Engineer: The target is a nucleotidyltransferase from bacteria.
Target sequence: MDRFSSSPASSSVHHPTPFGNPHAIDPHWLARIDAELSAIELREQVRILYAVESGSRAWGFPSQDSDYDVRFLYVRPRDWYLSIRVESQRDVIECPLDDLLDCNGWDLRKALQLFAKANPSLTEWLQSPIVYRDCEGLADRLRGLQSEFFSPVAALAHYLSMARGNFRTFLQGPTVKLKKYFYVLRPVLAARWLEQGRGIVPMPFAELLTVLPDDAPLRADIESLLAKKLASEELDSGPRIDSIHEFLTRELERLSPNSVSHHGPQGSMETLDALFRDYLKNR
Starting design: MSEEDKEFLRKVVRILREKAKRDGDEDLYEALDEGFVEADDLEDLIILFYQYVGDPNDEEAREILRRLREIAKEYVGDFDFDFDFD

A model of the two together, with the target as the first chain:
């Protein structure tokens, strides 16, 4: 009885998503990204501890030719940090070496300073569904600390600023670039996630759809637009989509930082220092 | 909002954009636009400034945050996010 045992018949009651796997990465690109990360390690003399996708592929609405937005955390040898000039040293690696491949990395010291301030970009990277490297347990340790350093009001302010800025920049005319709806929808749904007290915002757009209001025309229009995006259709300019536009307008007027818990990050810098020293003990 | 306050808010946005660029934070960089600073953005700008630029040992950052709070009090009233700067 070798290969007839699989039977997921009970899952067929559930409507399958029409989108497929928007987070799938071509094996050729996986190999190329891994090779580039290794080249960075040799060239910069660093250890890359964590590397993820941070752009539309991680959000779940890529086009066929979307960039690979690789973001990574790296650490240098201990003596590099034991320097009277450490604060003047460059703590970012920027390596945009290919038209589609955009690699940027943060030094661990910088990353921990930003983690202590509840930095939203780092918080999203820790939630990425696409992980290119995961070494020495760093990401799991940071995720275990997020409740101590998470600030709902800081996260909400970030997403509202992003949503309002993108709305004002891209969605003001009677004709709009339809793909730009995602760049306003995503932060608005993240803001609703926070308002509902659900905690750390997931990166995948599909998970954020669970916070949509009970509005079937709105959901249908969003899902139709997403299906077109994922089918590699070019989302050119077109007239506003009234259901989506009205929703975004209402939410951006309604949502406020006062809707969530108002504490800042409460975790200890000494906890982060101890974590930092652990990664320096091995070189 | 006065033109002096608008120009100060543009300076704050410029500082945040420069920080986002240095940090490689493309989402924040693209979202910030000096030409669209309005009173509705004040609470968000205060929180973003604290989050990205704030440093209790940086006297200039502390003065900018203090002035942001003064402007917000005039145009939005009570703002009840508690920062560790003061």
């Amino acid at each position: 009885m070798d290969r007839f045992s699989s039977s997921p018949a009970s899952s067929s009651v559930h409507h399958p998503t029409p989108f497929g796997n928007p987070h799938a990465i071509d094996p050729h690109w996986l190999a190329r990204i891994d090779a580039e990360l290794s080249a960075i390690e040799l060239r910069e003399q660093v250890r890359i501890l964590y590397a993820v996708e941070s752009g539309s592929r991680a959000w779940g609405f890529p086009s066929q030719d979307s960039d690979y937005d690789v973001r990574f955390l790296y650490v240098r040898p201990r003596d590099w940090y034991l320097s009277i000039r450490v604060e003047s040293q460059r703590d970012v690696i920027e390596c945009p070496l290919d038209d589609l491949l955009d690699c940027n990395g943060w030094d661990l010291r910088k990353a921990l300073q930003l983690f202590a301030k509840a930095n939203p970009s780092l918080t999203e990277w820790l939630q990425s569904p696409i992980v290119y490297r995961d070494c020495e347990g760093l990401a799991d340790r940071l995720r275990g600390l997020q409740s101590e350093f998470f600030s709902p009001v800081a996260a909400l302010a970030h997403y509202l600023s992003m949503a309002r800025g993108n709305f004002r920049t891209f969605l003001q005319g009677p004709t709009v670039k339809l793909k730009k709806y995602f760049y306003v929808l995503r932060p608005v749904l993240a803001a609703r996630w926070l308002e509902q007290g659900r905690g750390i915002v997931p990166m995948p757009f599909a998970e954020l759809l669970t916070v949509l209001p009970d509005d079937a025309p709105l959901r249908a229009d969003i899902e139709s637009l997403l299906a077109k995006k994922l089918a590699s259709e070019e989302l050119d300019s077109g007239p506003r989509i009234d259901s989506i536009h009205e929703f975004l307008t209402r939410e951006l007027e309604r949502l406020s930082p006062n809707s969530v818990s108002h504490h800042g990050p409460q975790g200890s810098m000494e906890t982060l220092d101890a974590l930092f020293r652990d990664y320096l003990k091995n070189r | 909002m006065s033109e002096e306050d608008k120009e100060f808010l543009r300076k704050v946005v410029r500082i945040l954009r420069e920080k986002a660029k240095r940090d490689g934070d493309e989402d924040l960089y693209e979202a910030l636009d000096e030409g669209f600073v309005e009173a509705d953005d004040l609470e968000d700008l205060i929180i973003l400034f604290y989050q990205y630029v704030g440093d209790p040992n940086d006297e200039e950052a502390r003065e900018i945050l203090r002035r942001l709070r003064e402007i917000a009090k005039e145009y939005v009233g009570d703002f009840d996010f508690d920062f560790d700067f003061d």
Every structure and every outcome discussed here comes from a computer model, not from a laboratory measurement, so whether any of these designs really binds is unknown. The first variant makes two swaps, A to Y at position 31 and L to T at position 32. How does it fare?

Analyst: The modelled interaction gets weaker, and the starting design stays the best. In that design A31, on the binder's helix 2, rests against the target's M162, while L32, in the loop just after, only grazes S161. With both swaps the model no longer settles on a way to dock. Tyrosine is far bulkier than alanine, so crowding is a plausible cause, but the two swaps can't be separated here.

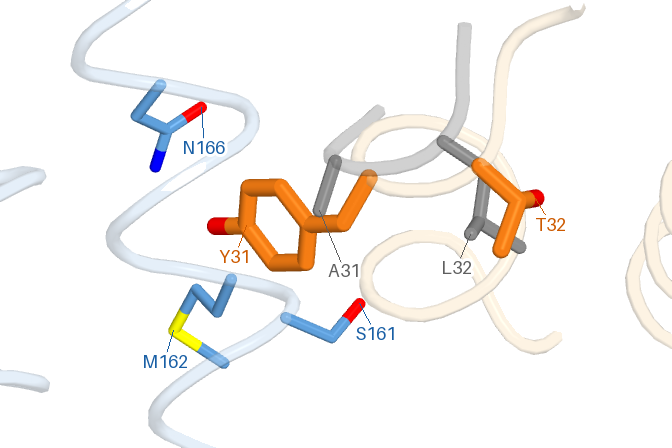
A31Y and L32T near the target's S161, M162 and N166, with the old side chains gray, the new ones orange and the target's residues blue. Only one of the repeated predictions is pictured each time, with dashes for its possible hydrogen bonds; the text counts only contacts that most of the models share.

Engineer: Next, on the same design, D to E at position 40, on helix 3. Does the extra length matter?

Analyst: Hardly: the modelled interface comes out about the same, so D40 stays. The aspartate only brushes the target's R164, whereas the glutamate forms a salt bridge with R168. The binder's D41 already pairs with R168, so a second acid there may be largely redundant.

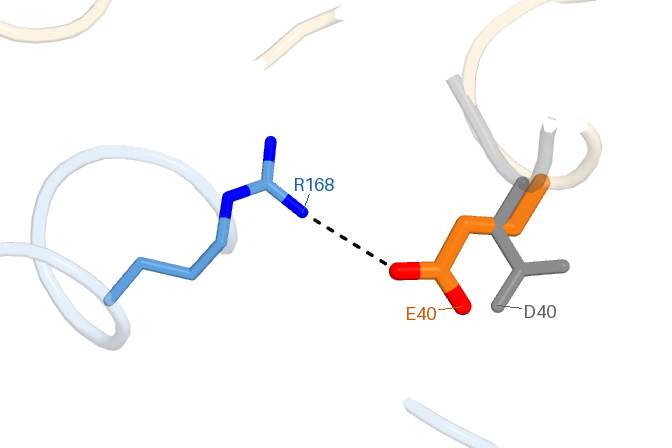
D40E beside the target's R168.

Engineer: What about Y to R at position 52, further along helix 3?

Analyst: This swap is expected to help, and R52 is carried forward. Y52 touches the target's N119, P120, S121 and H158 only lightly; R52 lies firmly against P120. Contacts elsewhere shift too. The binder's D23 gives up its salt bridge with the target's K110 and rests on L114 instead, while the backbones of R22 and G24 gain hydrogen bonds to K110 and S121. Arginine's long, flexible chain probably suits the proline surface.

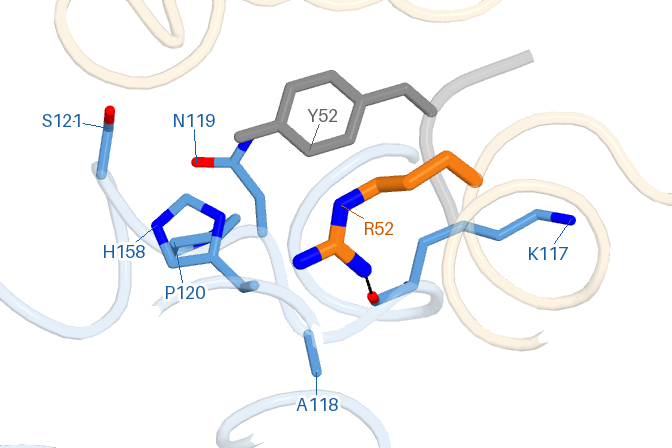
Y52R among the target's K117, A118, N119, P120, S121 and H158.

Engineer: With R52 in place, the next variant changes I to L at position 47, on helix 3. They are nearly the same size. Is it a neutral swap?

Analyst: No, the modelled interface deteriorates badly, and I47 stays. The isoleucine sits against the target's V153, A157 and P257, and with leucine the model finds no dependable pose. Both side chains are greasy and equally large, so the difference in their branching, and hence their shape, is the likely issue.

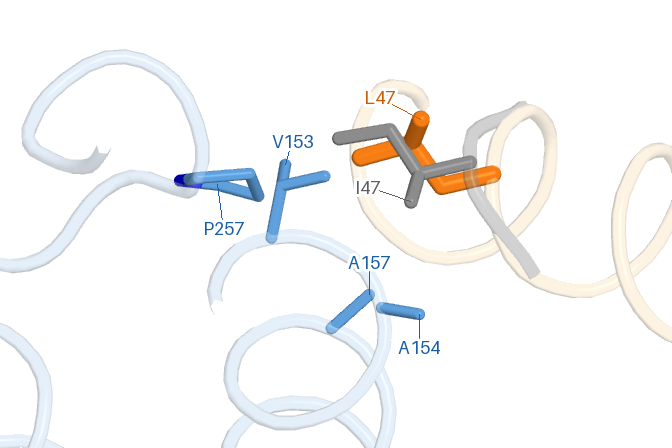
I47L facing the target's V153, A154, A157 and P257.

Engineer: Now a pair: F to W at position 36, in the loop before helix 3, and L to P at position 45, within that helix.

Analyst: The pair is expected to hurt, and by a wide margin, so neither swap is kept. F36 lies on the target's R168, while L45 has no steady contact with the target at all. In the variant the docking falls apart. Proline tends to break helices, which makes L45P a suspect, but this test can't clear F36W.

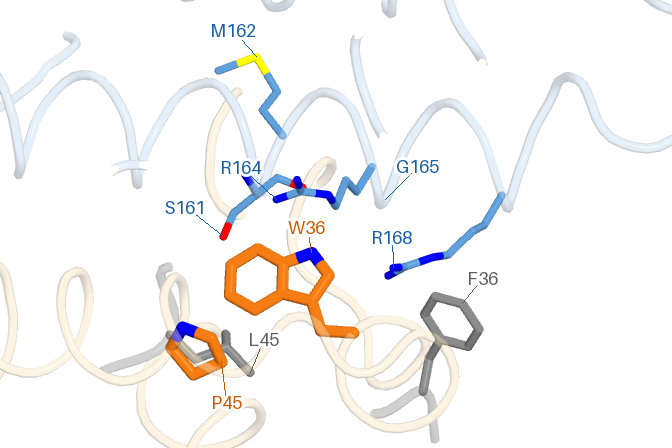
F36W and L45P near the target's S161, M162, R164, G165 and R168, with the variant laid onto the earlier design's pose.

Engineer: L48 is also on helix 3. What does L to F there do?

Analyst: It makes the modelled interaction much weaker, so the leucine remains. L48 nestles against the target's A157 and H158, and the phenylalanine variant has no reliable pose. The larger, rigid ring may simply not fit in the space that leucine fills.

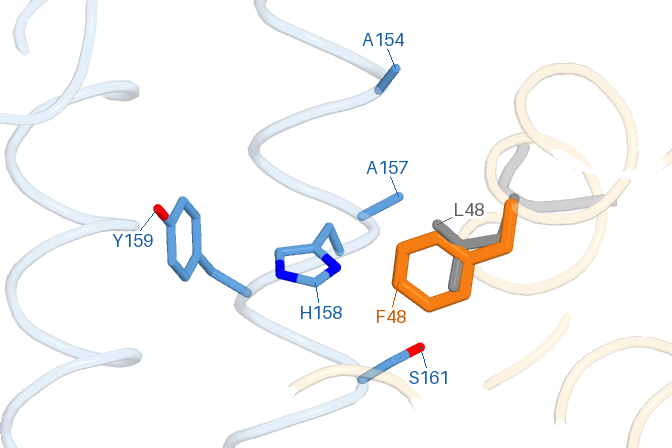
L48F by the target's A154, A157, H158, Y159 and S161, with the variant laid onto the earlier design's pose.

Engineer: And Q to K at position 51, near the end of helix 3?

Analyst: The modelled interface gets far worse, and Q51 is retained. Its side chain hydrogen-bonds to the backbone of the target's K117, its own backbone makes another bond to K117, and it also rests on A154. The lysine variant doesn't dock convincingly. Placing a positive charge beside the target's own lysine is a likely problem.

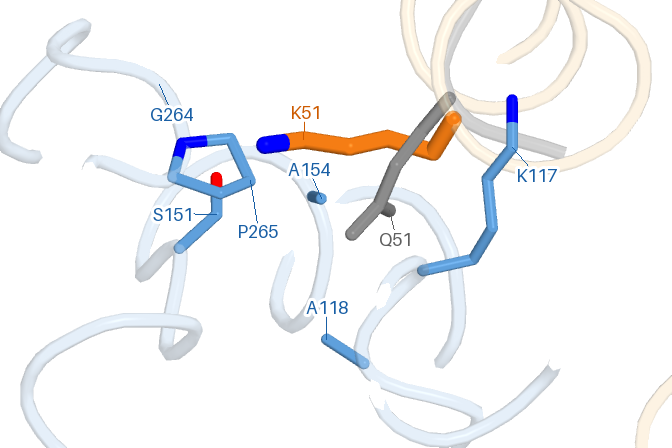
Q51K near the target's K117, A118, S151, A154, G264 and P265, with the variant laid onto the earlier design's pose.

Engineer: Position 45 comes up again, this time alone and as L to A. If the leucine has no steady contact with the target, can it be trimmed?

Analyst: Apparently not: this swap is predicted to hurt severely, and L45 stays. The model again loses its pose. Target contacts don't explain that. Leucine may instead help hold the binder's own fold together, though that is only an inference. It does show that losing L45 is damaging without any change at F36.

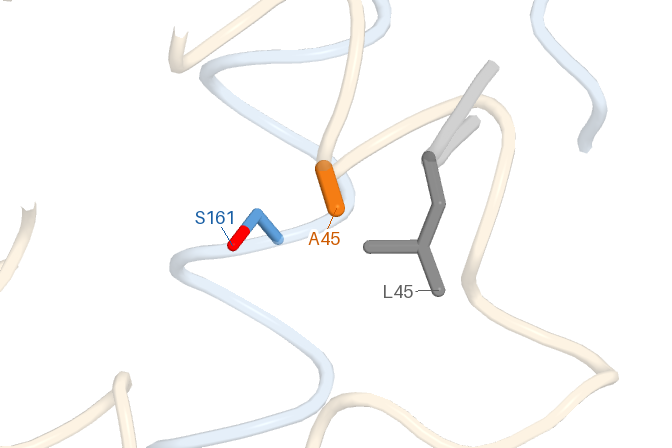
L45A and the target's S161.

Engineer: On helix 2, the next variant swaps L to V at position 28.

Analyst: The modelled interaction weakens sharply, so L28 is kept. The leucine packs against the target's H158, and with valine no trustworthy pose emerges. Valine is shorter, and may fill that spot less well.

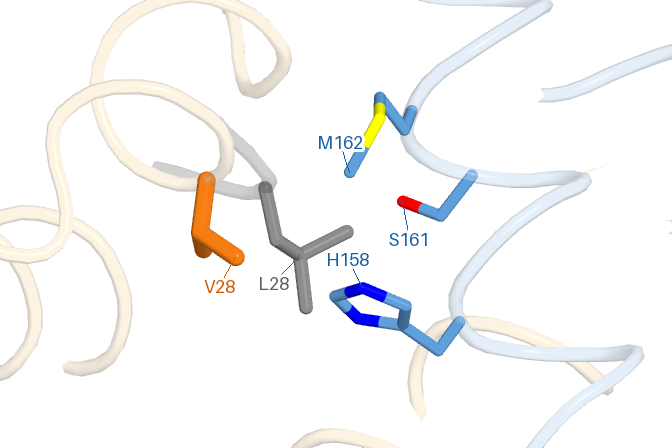
L28V near the target's H158, S161 and M162.

Engineer: D to N at position 44, on helix 3, removes a charge. What follows?

Analyst: A large improvement in the modelled interface, and N44 joins R52 in the best design so far. That is surprising on contacts alone: D44 has a salt bridge with the target's R164 and touches A157, while N44 keeps only the A157 contact. The binder's D25 and L28 also lose contacts, to N119 and H158. One possibility is that a neutral side chain sits more comfortably against the nonpolar alanine, but the contacts don't prove it.

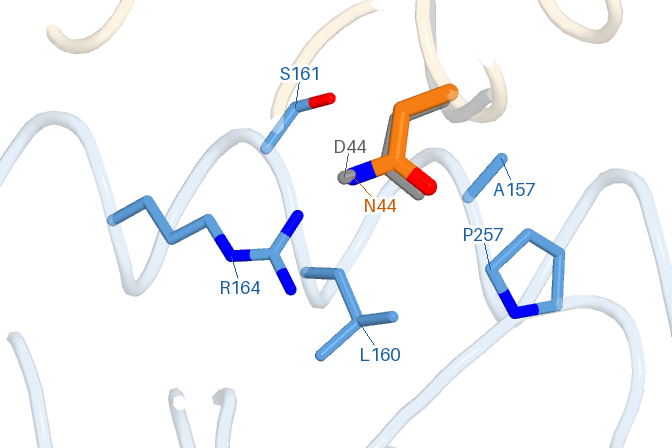
D44N among the target's A157, L160, S161, R164 and P257.

Engineer: Its neighbor E43 is next, with E to A.

Analyst: That swap is expected to hurt, so E43 stays. The glutamate hydrogen-bonds to the target's S256 and N258 and lies against P257. Alanine still reaches P257 but can't make those side-chain hydrogen bonds, which probably accounts for the loss.

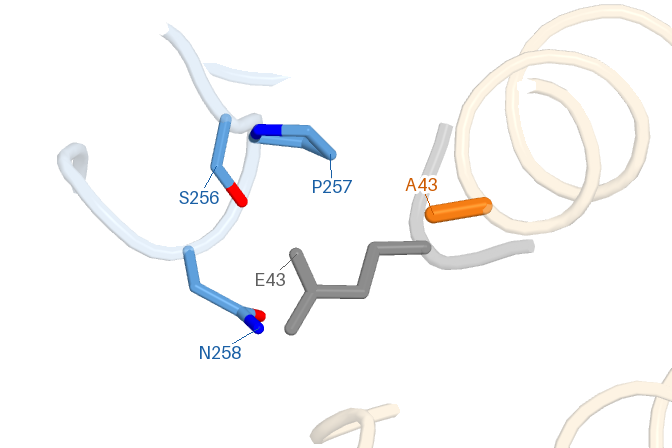
E43A facing the target's S256, P257 and N258.

Engineer: Another pair: D to T at position 23, at the end of helix 1, and G to N at position 54, in the loop after helix 3.

Analyst: Together they make the modelled interface much worse, and both are dropped. D23 sits on the target's L114 and its backbone hydrogen-bonds to N119; G54 only skims K117. The variant has no stable docking, and nothing here tells which swap is to blame.

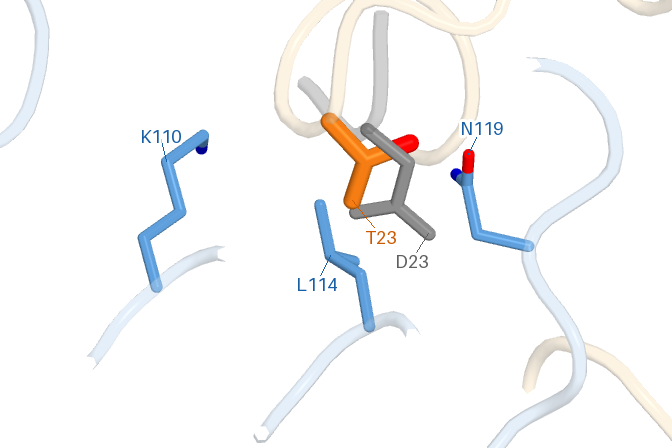
D23T near the target's K110, L114 and N119, with the variant laid onto the earlier design's pose.

Engineer: Back to position 40, now with D to I.

Analyst: The modelled interaction gets weaker, so D40 remains. Yet the local contacts look richer: the backbone keeps its hydrogen bond to the target's R164, and the isoleucine now packs on that arginine. N44 also gains a hydrogen bond to S161, while E43 loses one to S256. These contacts don't settle why the result is worse.

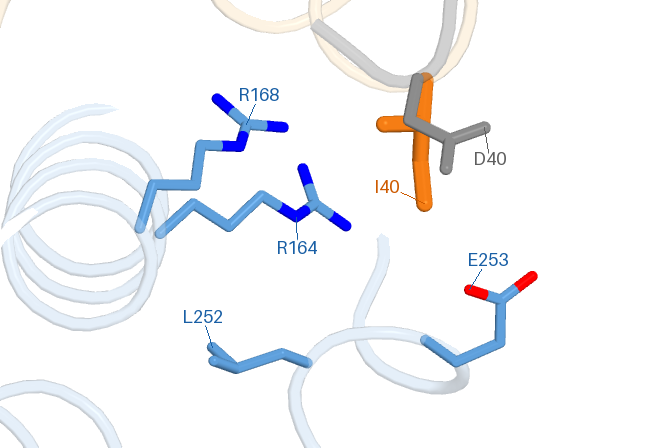
D40I beside the target's R164, R168, L252 and E253.

Engineer: How about D to P at position 27, on helix 2?

Analyst: It is predicted to be strongly harmful, and D27 stays. The aspartate pairs with the target's R186 and touches M162, despite sitting close to the like-charged E124. Proline rests on W59 and M162 but has no charge to offer R186. The whole pose shifts, and the binder's E38 loses its salt bridge with R168. Proline's poor fit within a helix is a likely contributor.

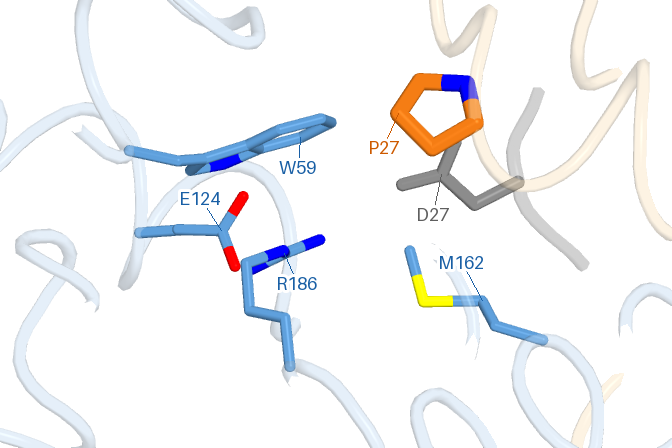
D27P among the target's W59, E124, M162 and R186.

Engineer: A31 returns on its own, with A to I.

Analyst: The modelled interface deteriorates greatly, so alanine stays. Isoleucine touches the target's S161 as well as M162, but D27 loses its salt bridge with R186 and F36 loses its contact with R168. The added bulk probably pushes neighboring contacts out of place.

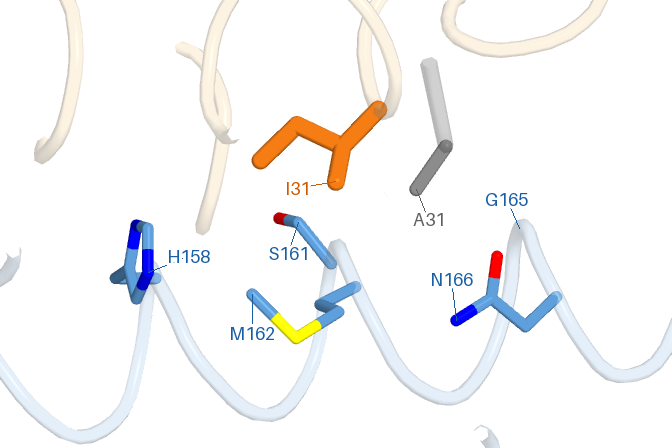
A31I near the target's H158, S161, M162, G165 and N166.

Engineer: The next variant repeats D to I at position 40 and adds Q to N at position 51.

Analyst: This combination is expected to help, and both swaps are carried forward. I40 keeps its backbone bond to the target's R164 and packs on R164 and E253. N51 gives up the side-chain bond to K117's backbone but still rests on A154. Elsewhere, D25 bonds to N119, L28 meets H158 and N44 bonds to S161. D40I alone weakened the prediction, so the gain depends on Q51N or on the pairing; Q51N alone is untested.

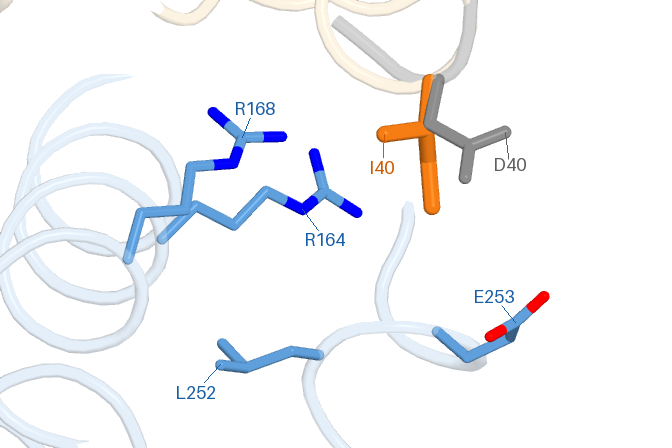
D40I beside the target's R164, R168, L252 and E253.

Engineer: On that design, A to L at position 31?

Analyst: The modelled interaction becomes far weaker, and A31 stays. Its contact with the target's M162 gives way to a variant without a credible pose. As with isoleucine, excess bulk is the simplest explanation.

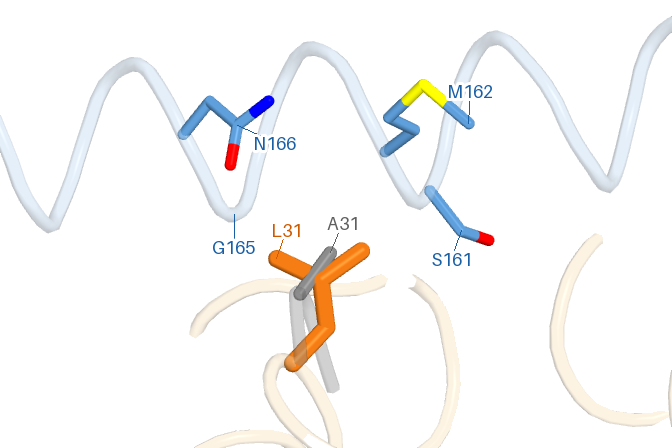
A31L near the target's S161, M162, G165 and N166.

Engineer: Which design finishes as the best overall?

Analyst: The one carrying Y52R, D44N, D40I and Q51N, with a modelled interface much stronger than the starting design's.
Final design: MSEEDKEFLRKVVRILREKAKRDGDEDLYEALDEGFVEAIDLENLIILFYNRVGDPNDEEAREILRRLREIAKEYVGDFDFDFDFD

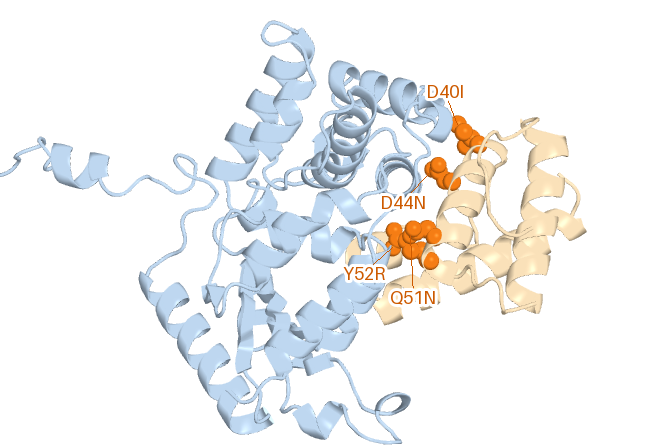
The whole final complex, with the target pale blue, the binder pale orange and the side chains that differ from the start as orange spheres.

Engineer: So what does this target want from a binder?

Analyst: The predictions favor a closely fitted greasy patch on helices 2 and 3. L28, I47 and L48 meet the target's V153, A157, H158 and P257, and even conservative swaps there are costly. A31 should stay small beside M162: isoleucine and leucine each hurt alone, and tyrosine hurt alongside L32T. L45 is worth keeping despite its lack of steady target contact.

Around that patch, charge needs placing with care. Acids suit the target's arginines: E26 pairs with R71, D27 with R186, and E38 and D41 with R168. Of these, only D27 was tested, and proline there did badly. But more charge isn't always better, since neutral asparagine beats aspartate at position 44. At position 51, asparagine is acceptable alongside I40, whereas lysine near K117 is best avoided. Arginine at 52 suits P120, and glutamate at 43 is favored over alanine.

Some lessons stay open. Isoleucine at 40 is favored only together with N51, and the separate effects of F36W, L32T, D23T and G54N are unknown.